A methionine on a target loop lies at the heart of this site, where the heavy chain of an antibody Fv meets a dehydrogenase from Tepidibacillus. Every structure and outcome here is a prediction, with no binding experiment behind it.

Target: MQNHVSQNKQAKVEIYLTLAEFFKFPTEDFYQDVMNGTVDQLLVEMAKEANYTKPTVQLKGRFPNFSEMKQTYMRCFMGVIKPYAPPIESVYKVWTTDPTAGLSIAKSKGYLFGDAALHIRHLFEQFHLEIPDDYAKMPDHLTLLLEFLAFLIKETSEEHVNQFVADHLDWLEDFKQELLKVNDSSFYIDVTDIIISFINNEKRP

Starting antibody: VH: EVQLVESGGNLVQPGGSLRLSCEVSGFTFIGLIMSWVRQAPGQGLEWLSIIVGDIPLGYAESVKDRFTISRPDSKNTLYLQMNSLRAEDTGTYFCARGDGFIFYFMDVWGQGTTVTVSS VL: DIQMTQSPSSLSASVGDRVTITCQASQDIDILVNWYQQKPGKAPKLLIYGADKLQTGVSSKFSGSGSGTHFTLTISSLQPEDIATYYCQQDYGSVSSFGGGTKVEIK

Predicted starting complex, target first:
């Protein structure tokens, strides 16, 4: 006898942990898994187990070599050449909504460590989770948000998961629009579309 | 905790070559961004080069075509190959780590290794 | 190449004074400026990143401001342990650069 609820949660966890890997600097092992179709197959199979809308996943074979995947990542996300699209939530939101803030950047976008970043840090503290040192200045990086989403799916209620998605994964269309301005970004555009499709299944009906 | 230790500094004649190493310990989740910075005696800091993973990103004009940054096969060792050395290359050479996607600040520094270029 | 012009090149101030150091970029670099402190014989230490963000473990007496081409570092109350040389750094592109430094001394 199978526990379909447990298998459903495990599939969702695997999905978001796998999707988070795309926003880390590419490793050779991950590159090989993308190029040989292992990631495509995993995402399709886990989406079925999760009872998610069937995704369009065509990430296999998209780079001529590992160096090109790394250079594409750097061009898209790391500011080597402008324009680029950092995968960090607070960049795409006003810095604070606090009406008493007198700082000149309070209503501006494009800055780190706004209200969203502070809220993620607070959430990690509430769950006794440590923010990895590499992310100390950007706790609202998409890698961490997706890994934390996987944690919340495993450890909390659907209602809390839905609220987290609404609060902290609502900026991905804006991110996609900035990413579209980057030359040769179609691979990461497609990854972003997969994420948007999957998190739409976690939104309140 | 990330620690950086430079080595390979030495006395060398003009036109000579030298290879500096930076050993990284306390490896973290993403220790991708590494830089070399030098300081001539009594002078300011001079940025030299930066690498992301194993991909060199750029070089200062003063060392372009003479120096090569590398981080082959390993996450633990950063190199600076210095060729065609000149007297003005004399100084303390630091390796440093950055950890931002928007900012290439250097938040962990080694203590430096001294290179002297003298006939 | 983006040039960072730092001023003054040196300053003397009394204990408790507010000290301001400025840095001018040769082009618009948004907020992509970092500030470092270096004491004699030591490696530099990051104080401020992204123009105004305080590094973990750094005293709140240090603050930064600015965007575009004009940036400042402020020490709110100068103390003997703040005797050092201070550097700005732009990290706008793949070719970075430091300002010339500001040596801070106590009168």

Numbering runs sequentially along each chain. Antibody residues are marked heavy or light; all others are the target's. Each mutant is compared with the template, the best design so far.

## Heavy 29

Problem: Heavy Phe29 packs against Asp134 and makes a backbone hydrogen bond to it. Any binding penalty from isoleucine in its place?

Solution: None; the prediction is a bonus, and this mutant becomes the template. Isoleucine only grazes Asp134, so the contacts don't explain the gain.

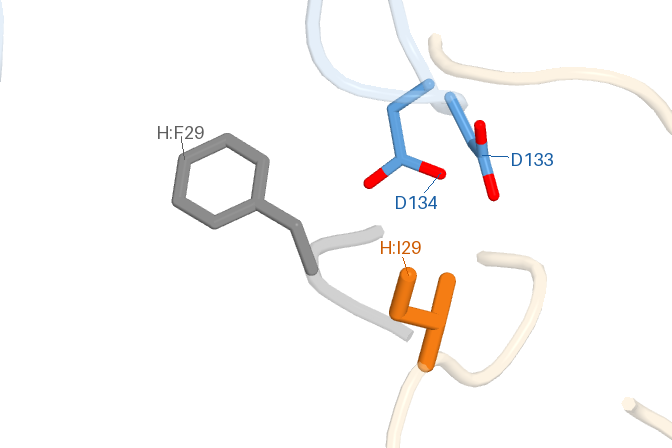
Isoleucine (orange) in place of heavy Phe29 (gray, overlaid on the new pose), beside target Asp133 and Asp134 (blue). Throughout, dashed lines are the polar contacts of just the one model drawn; the discussion ignores those that don't recur across predictions.

## Heavy 53 and 55, light 53

Problem: Evaluate phenylalanine in place of heavy Gly53, serine in place of heavy Ile55 and valine in place of light Lys53. The glycine brushes Phe25, the isoleucine contacts Lys70 and Met74, and the lysine meets Leu112 and Phe113.

Solution: Predicted affinity decreases. Phenylalanine packs against Phe25, but serine keeps only Met74 and valine only Phe113. Lost packing may be responsible, though no substitution is isolated.

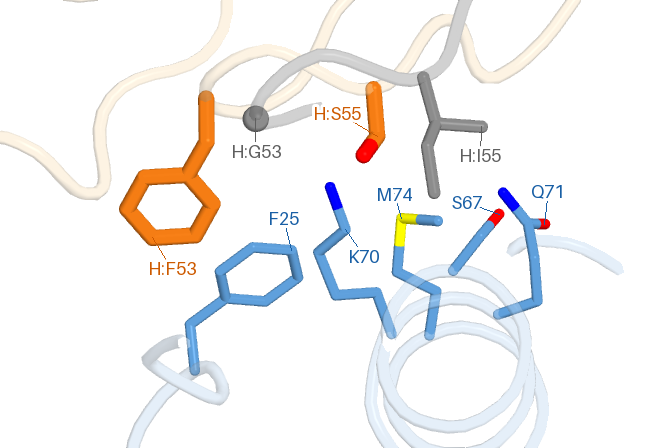
Phenylalanine and serine in place of heavy Gly53 and Ile55, near Phe25, Lys70 and Met74.

## Light 49

Problem: Light Tyr49, a framework residue, lies against Phe113 and Lys137. Does leucine in its place bind worse than the template?

Solution: Probably, by prediction. Leucine keeps both partners, although light Lys53 loses Leu112. A flat ring may suit this surface better than a branched chain.

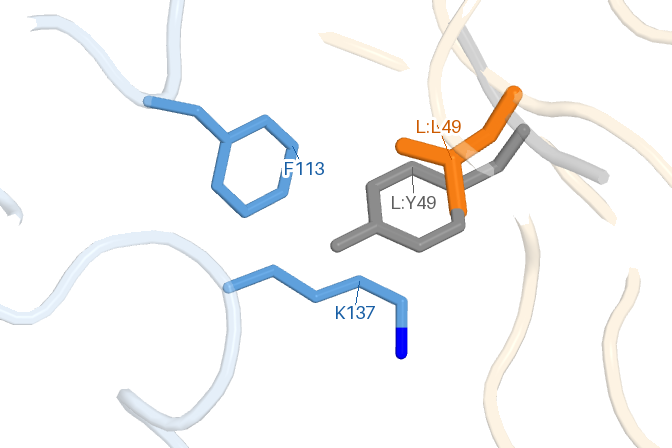
Leucine in place of light Tyr49, with Phe113 and Lys137.

## Heavy 99

Problem: Heavy Asp99 just skims Asp133, Asp134, Lys137 and Met138. Arginine in its place: good idea or bad?

Solution: Bad; predicted binding drops sharply, and the complex cannot be modelled reliably. A bulky positive side chain may crowd the interface or repel Lys137.

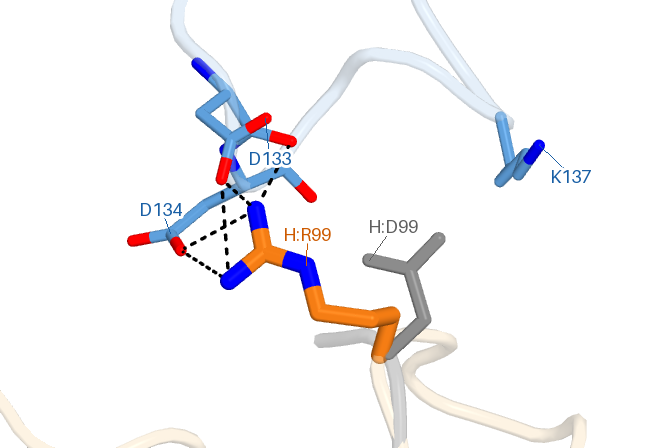
Arginine in place of heavy Asp99, near Asp133, Asp134 and Lys137.

## Light 32

Problem: Light Leu32 has no consistent target contact. Should I prioritize glutamate in its place?

Solution: Yes; predicted binding rises greatly, making this the template. Glutamate forms salt bridges with Lys82 and Lys109, while heavy Ile102 gains contact with Met78 and a backbone hydrogen bond to Lys109. The benefit likely comes from a polar group reaching lysines that leucine leaves unengaged.

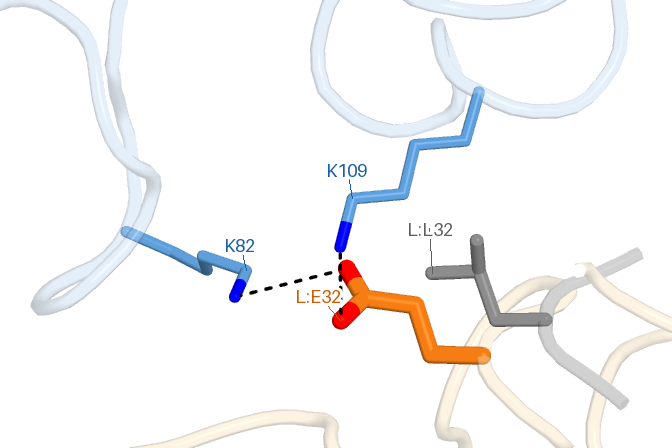
Glutamate in place of light Leu32, with Lys82 and Lys109.

## Heavy 53 and 101, light 31

Problem: Any penalty from aspartate in place of heavy Gly53, isoleucine in place of heavy Phe101 and methionine in place of light Ile31? The glycine grazes Phe25, the phenylalanine contacts Asp134, Tyr135 and Met138, and light Ile31 meets Lys109 and Gly110.

Solution: None; modelled binding improves, and all three enter the template. Aspartate packs against Phe25 and pairs with Lys70. Heavy Ile101 keeps Tyr135 and Met138, and methionine keeps Gly110. The new salt bridge is a plausible cause, but credit cannot be divided.

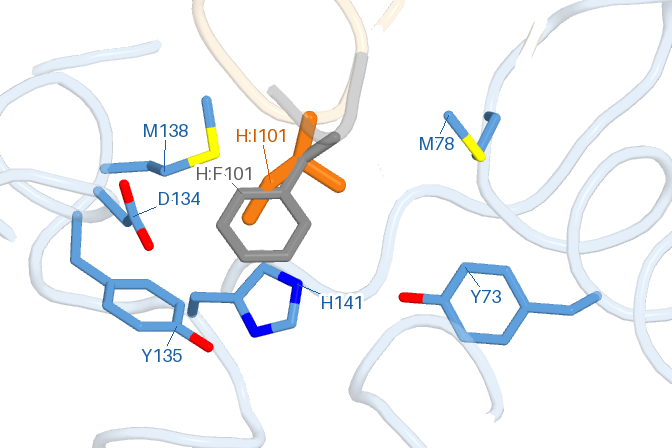
Isoleucine in place of heavy Phe101, near Asp134, Tyr135 and Met138.

## Light 49 again

Problem: Light Tyr49 now rests against Lys137. Evaluate asparagine in its place.

Solution: Computed affinity decreases. Asparagine finds no lasting partner, and heavy Ile102 loses Lys109. Together with the leucine mutant, this suggests that tyrosine's broad ring matters.

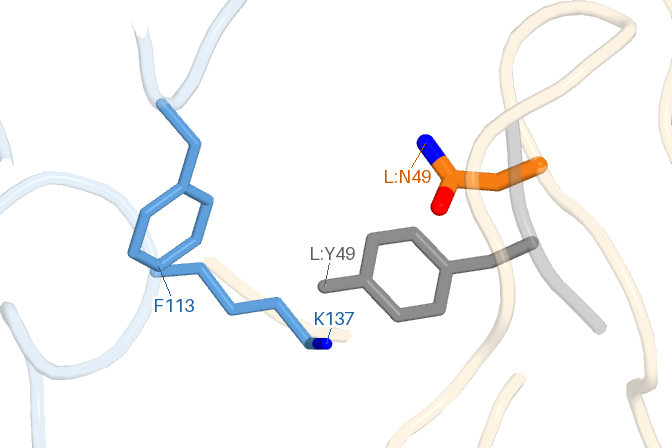
Asparagine in place of light Tyr49, near Phe113 and Lys137.

## Heavy 101, light 30 and 93

Problem: Is binding worse with valine in place of heavy Ile101, serine in place of light Asp30 and arginine in place of light Gly93? The isoleucine contacts Tyr135 and Met138, the aspartate meets Lys107, and the glycine skims Val80 and Lys82.

Solution: No, the predictions are comparable, and the template stays. Valine retains only Met138, serine hydrogen-bonds to Ser108, and arginine has no stable contact. Small gains and losses may cancel.

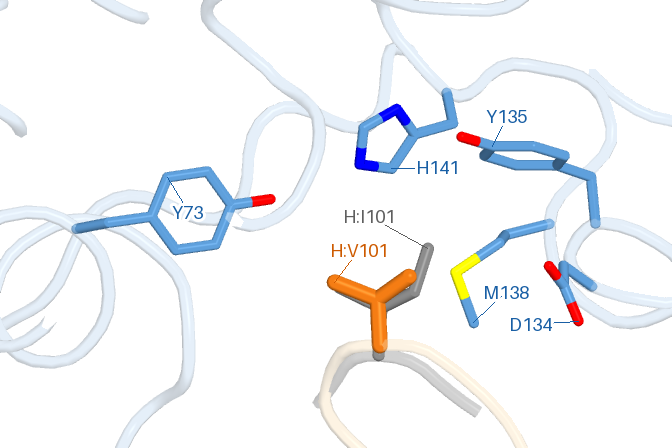
Valine in place of heavy Ile101, near Tyr135 and Met138.

## Heavy 52

Problem: Heavy Val52 nestles against Phe25, Met74 and Met78. Glutamate in its place: good idea or bad?

Solution: Bad; expected binding falls steeply, with no dependable pose. Burying a charge against these nonpolar side chains probably costs too much.

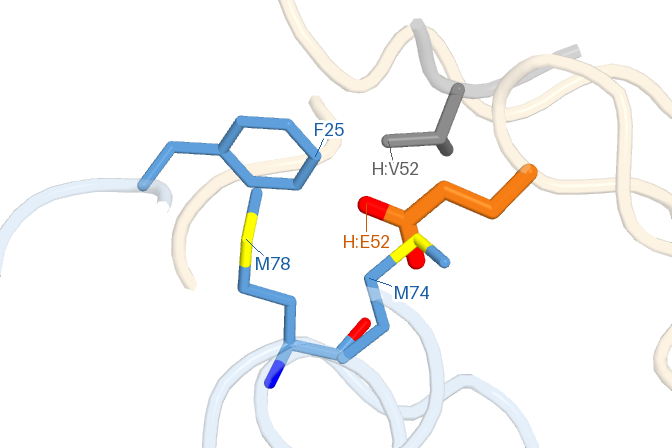
Glutamate in place of heavy Val52, near Phe25, Met74 and Met78.

## Heavy 103

Problem: Heavy Phe103 contacts Lys109, Leu112 and Met138. Should I prioritize leucine in its place?

Solution: No particular reason; predicted binding is about unchanged, so phenylalanine stays. Leucine keeps those partners and adds Lys137, suggesting that nonpolar bulk suffices without a ring.

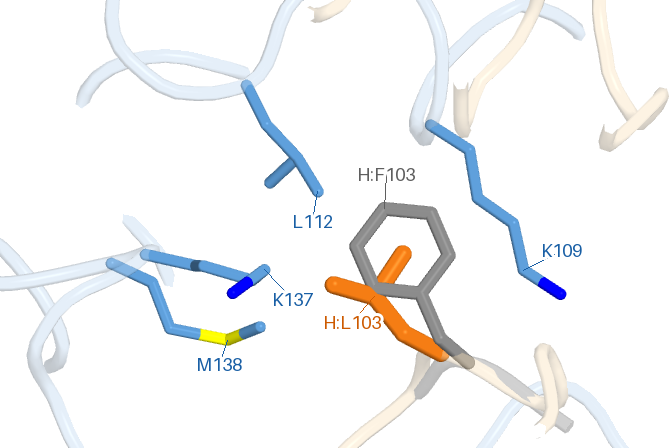
Leucine in place of heavy Phe103, with Lys109, Leu112, Lys137 and Met138.

## Light 31

Problem: Light Met31 lies against Gly110. Any penalty from leucine in its place?

Solution: None is predicted, and no bonus either; methionine stays. Leucine makes the same contact, which apparently needs nothing specific to methionine.

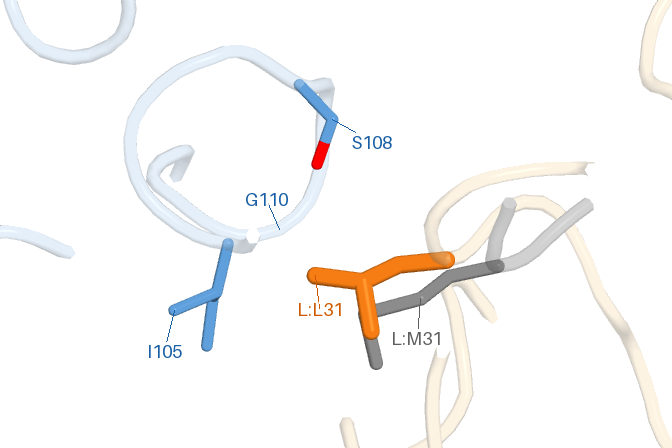
Leucine in place of light Met31, near Ser108 and Gly110.

## Heavy 99, light 31 and 94

Problem: Evaluate glutamate in place of heavy Asp99 and asparagine in place of both light Met31 and light Ser94. The aspartate grazes Lys137, the methionine contacts Gly110, and the serine brushes Val80.

Solution: There is no discernible effect on computed affinity, and the template stands. Glutamate forms a salt bridge with Lys137, while both asparagines hardly reach the target. Heavy Phe103 loses Lys109 and light Asp30 loses Lys107, perhaps offsetting the bridge.

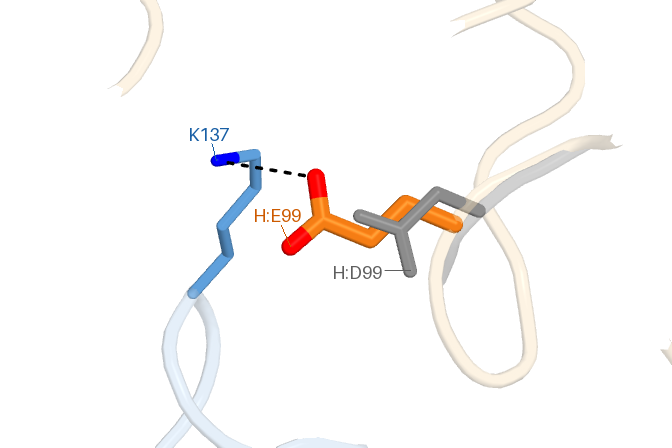
Glutamate in place of heavy Asp99, with Lys137.

## Heavy 27 and 102, light 32

Problem: Is binding worse with lysine in place of heavy Phe27, methionine in place of heavy Ile102 and tyrosine in place of light Glu32? The phenylalanine has no regular partner, the isoleucine engages Met78 and Lys109, and the glutamate bridges Lys82 and Lys109.

Solution: No, modelled binding is comparable, and the template is kept. The new lysine stays unengaged, and methionine shifts to Tyr84, Pro86, Ile88 and Met138. Tyrosine packs against Lys82 and hydrogen-bonds to Tyr84. These contacts may compensate for the lost salt bridges.

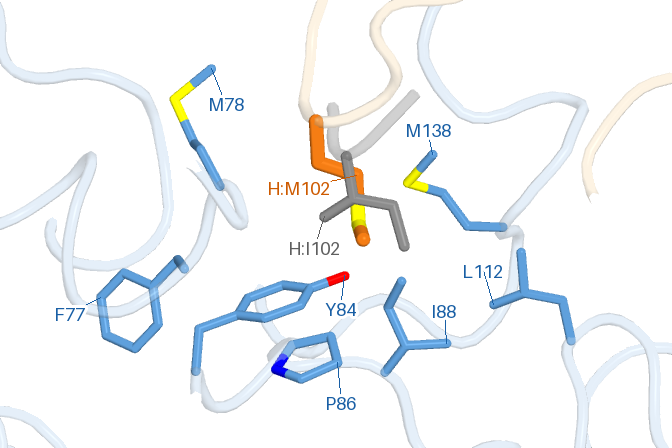
Methionine in place of heavy Ile102, near Met78, Tyr84, Pro86, Ile88 and Met138.

## Heavy 31 and 104, light 56

Problem: Aspartate in place of heavy Gly31, phenylalanine in place of heavy Tyr104 and tryptophan in place of light Thr56: good idea or bad? The glycine skims Phe25, the tyrosine hydrogen-bonds to Met78's backbone, and the threonine grazes Lys137.

Solution: Neither; predicted binding holds steady, as does the template. Aspartate and tryptophan find no firm contact. Phenylalanine gives up the hydrogen bond but packs against Val80, possibly an even trade.

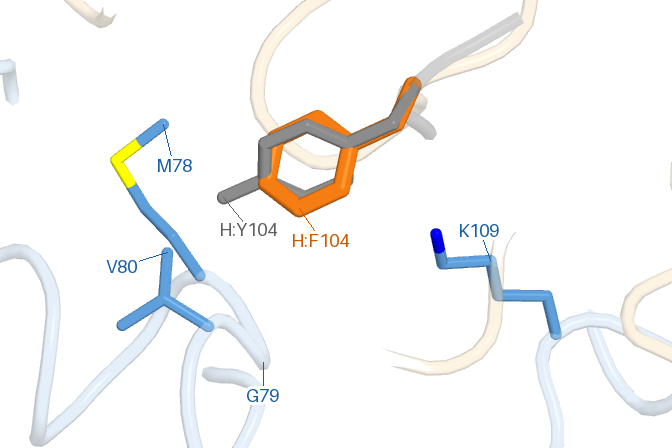
Phenylalanine in place of heavy Tyr104, near Met78 and Val80.

## What the predictions favor

The best design carries heavy Ile29, Asp53 and Ile101 with light Met31 and Glu32. It is predicted to bind far better than the starting antibody, with a confidently modelled interface.

Final antibody: VH: EVQLVESGGNLVQPGGSLRLSCEVSGFTIIGLIMSWVRQAPGQGLEWLSIIVDDIPLGYAESVKDRFTISRPDSKNTLYLQMNSLRAEDTGTYFCARGDGIIFYFMDVWGQGTTVTVSS VL: DIQMTQSPSSLSASVGDRVTITCQASQDIDMEVNWYQQKPGKAPKLLIYGADKLQTGVSSKFSGSGSGTHFTLTISSLQPEDIATYYCQQDYGSVSSFGGGTKVEIK

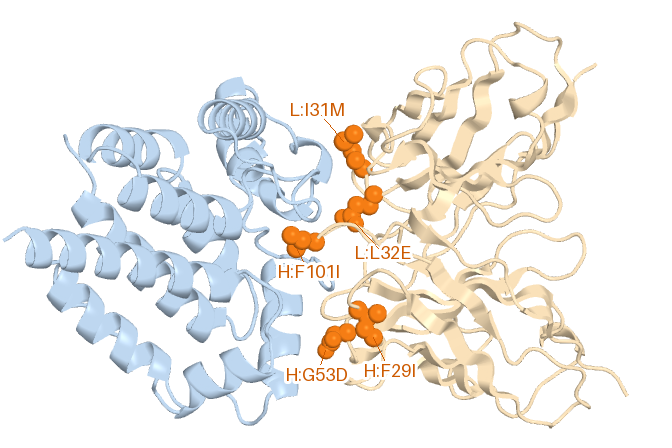
The final complex, with the target pale blue, the antibody pale orange and the changed side chains as orange spheres.

The predictions favor a nonpolar center bordered by acids that meet the target's lysines. Heavy Ile33, Val52, Ile55 and Leu57 cover the patch formed by Phe25, Met74 and Met78. Heavy 101 to 103 supply hydrophobic side chains around Met78, Leu112 and Met138, with some freedom of shape.

Light Glu32, facing Lys82 and Lys109, gives the clearest predicted gain, although tyrosine is tolerated there alongside other substitutions. Heavy Asp53 and Asp54 pair with Lys70, and light 49 does best with tyrosine against Lys137. Light 31 is permissive.

The models argue against glutamate at heavy 52, arginine instead of an acid at heavy 99, and giving up the ring at light 49.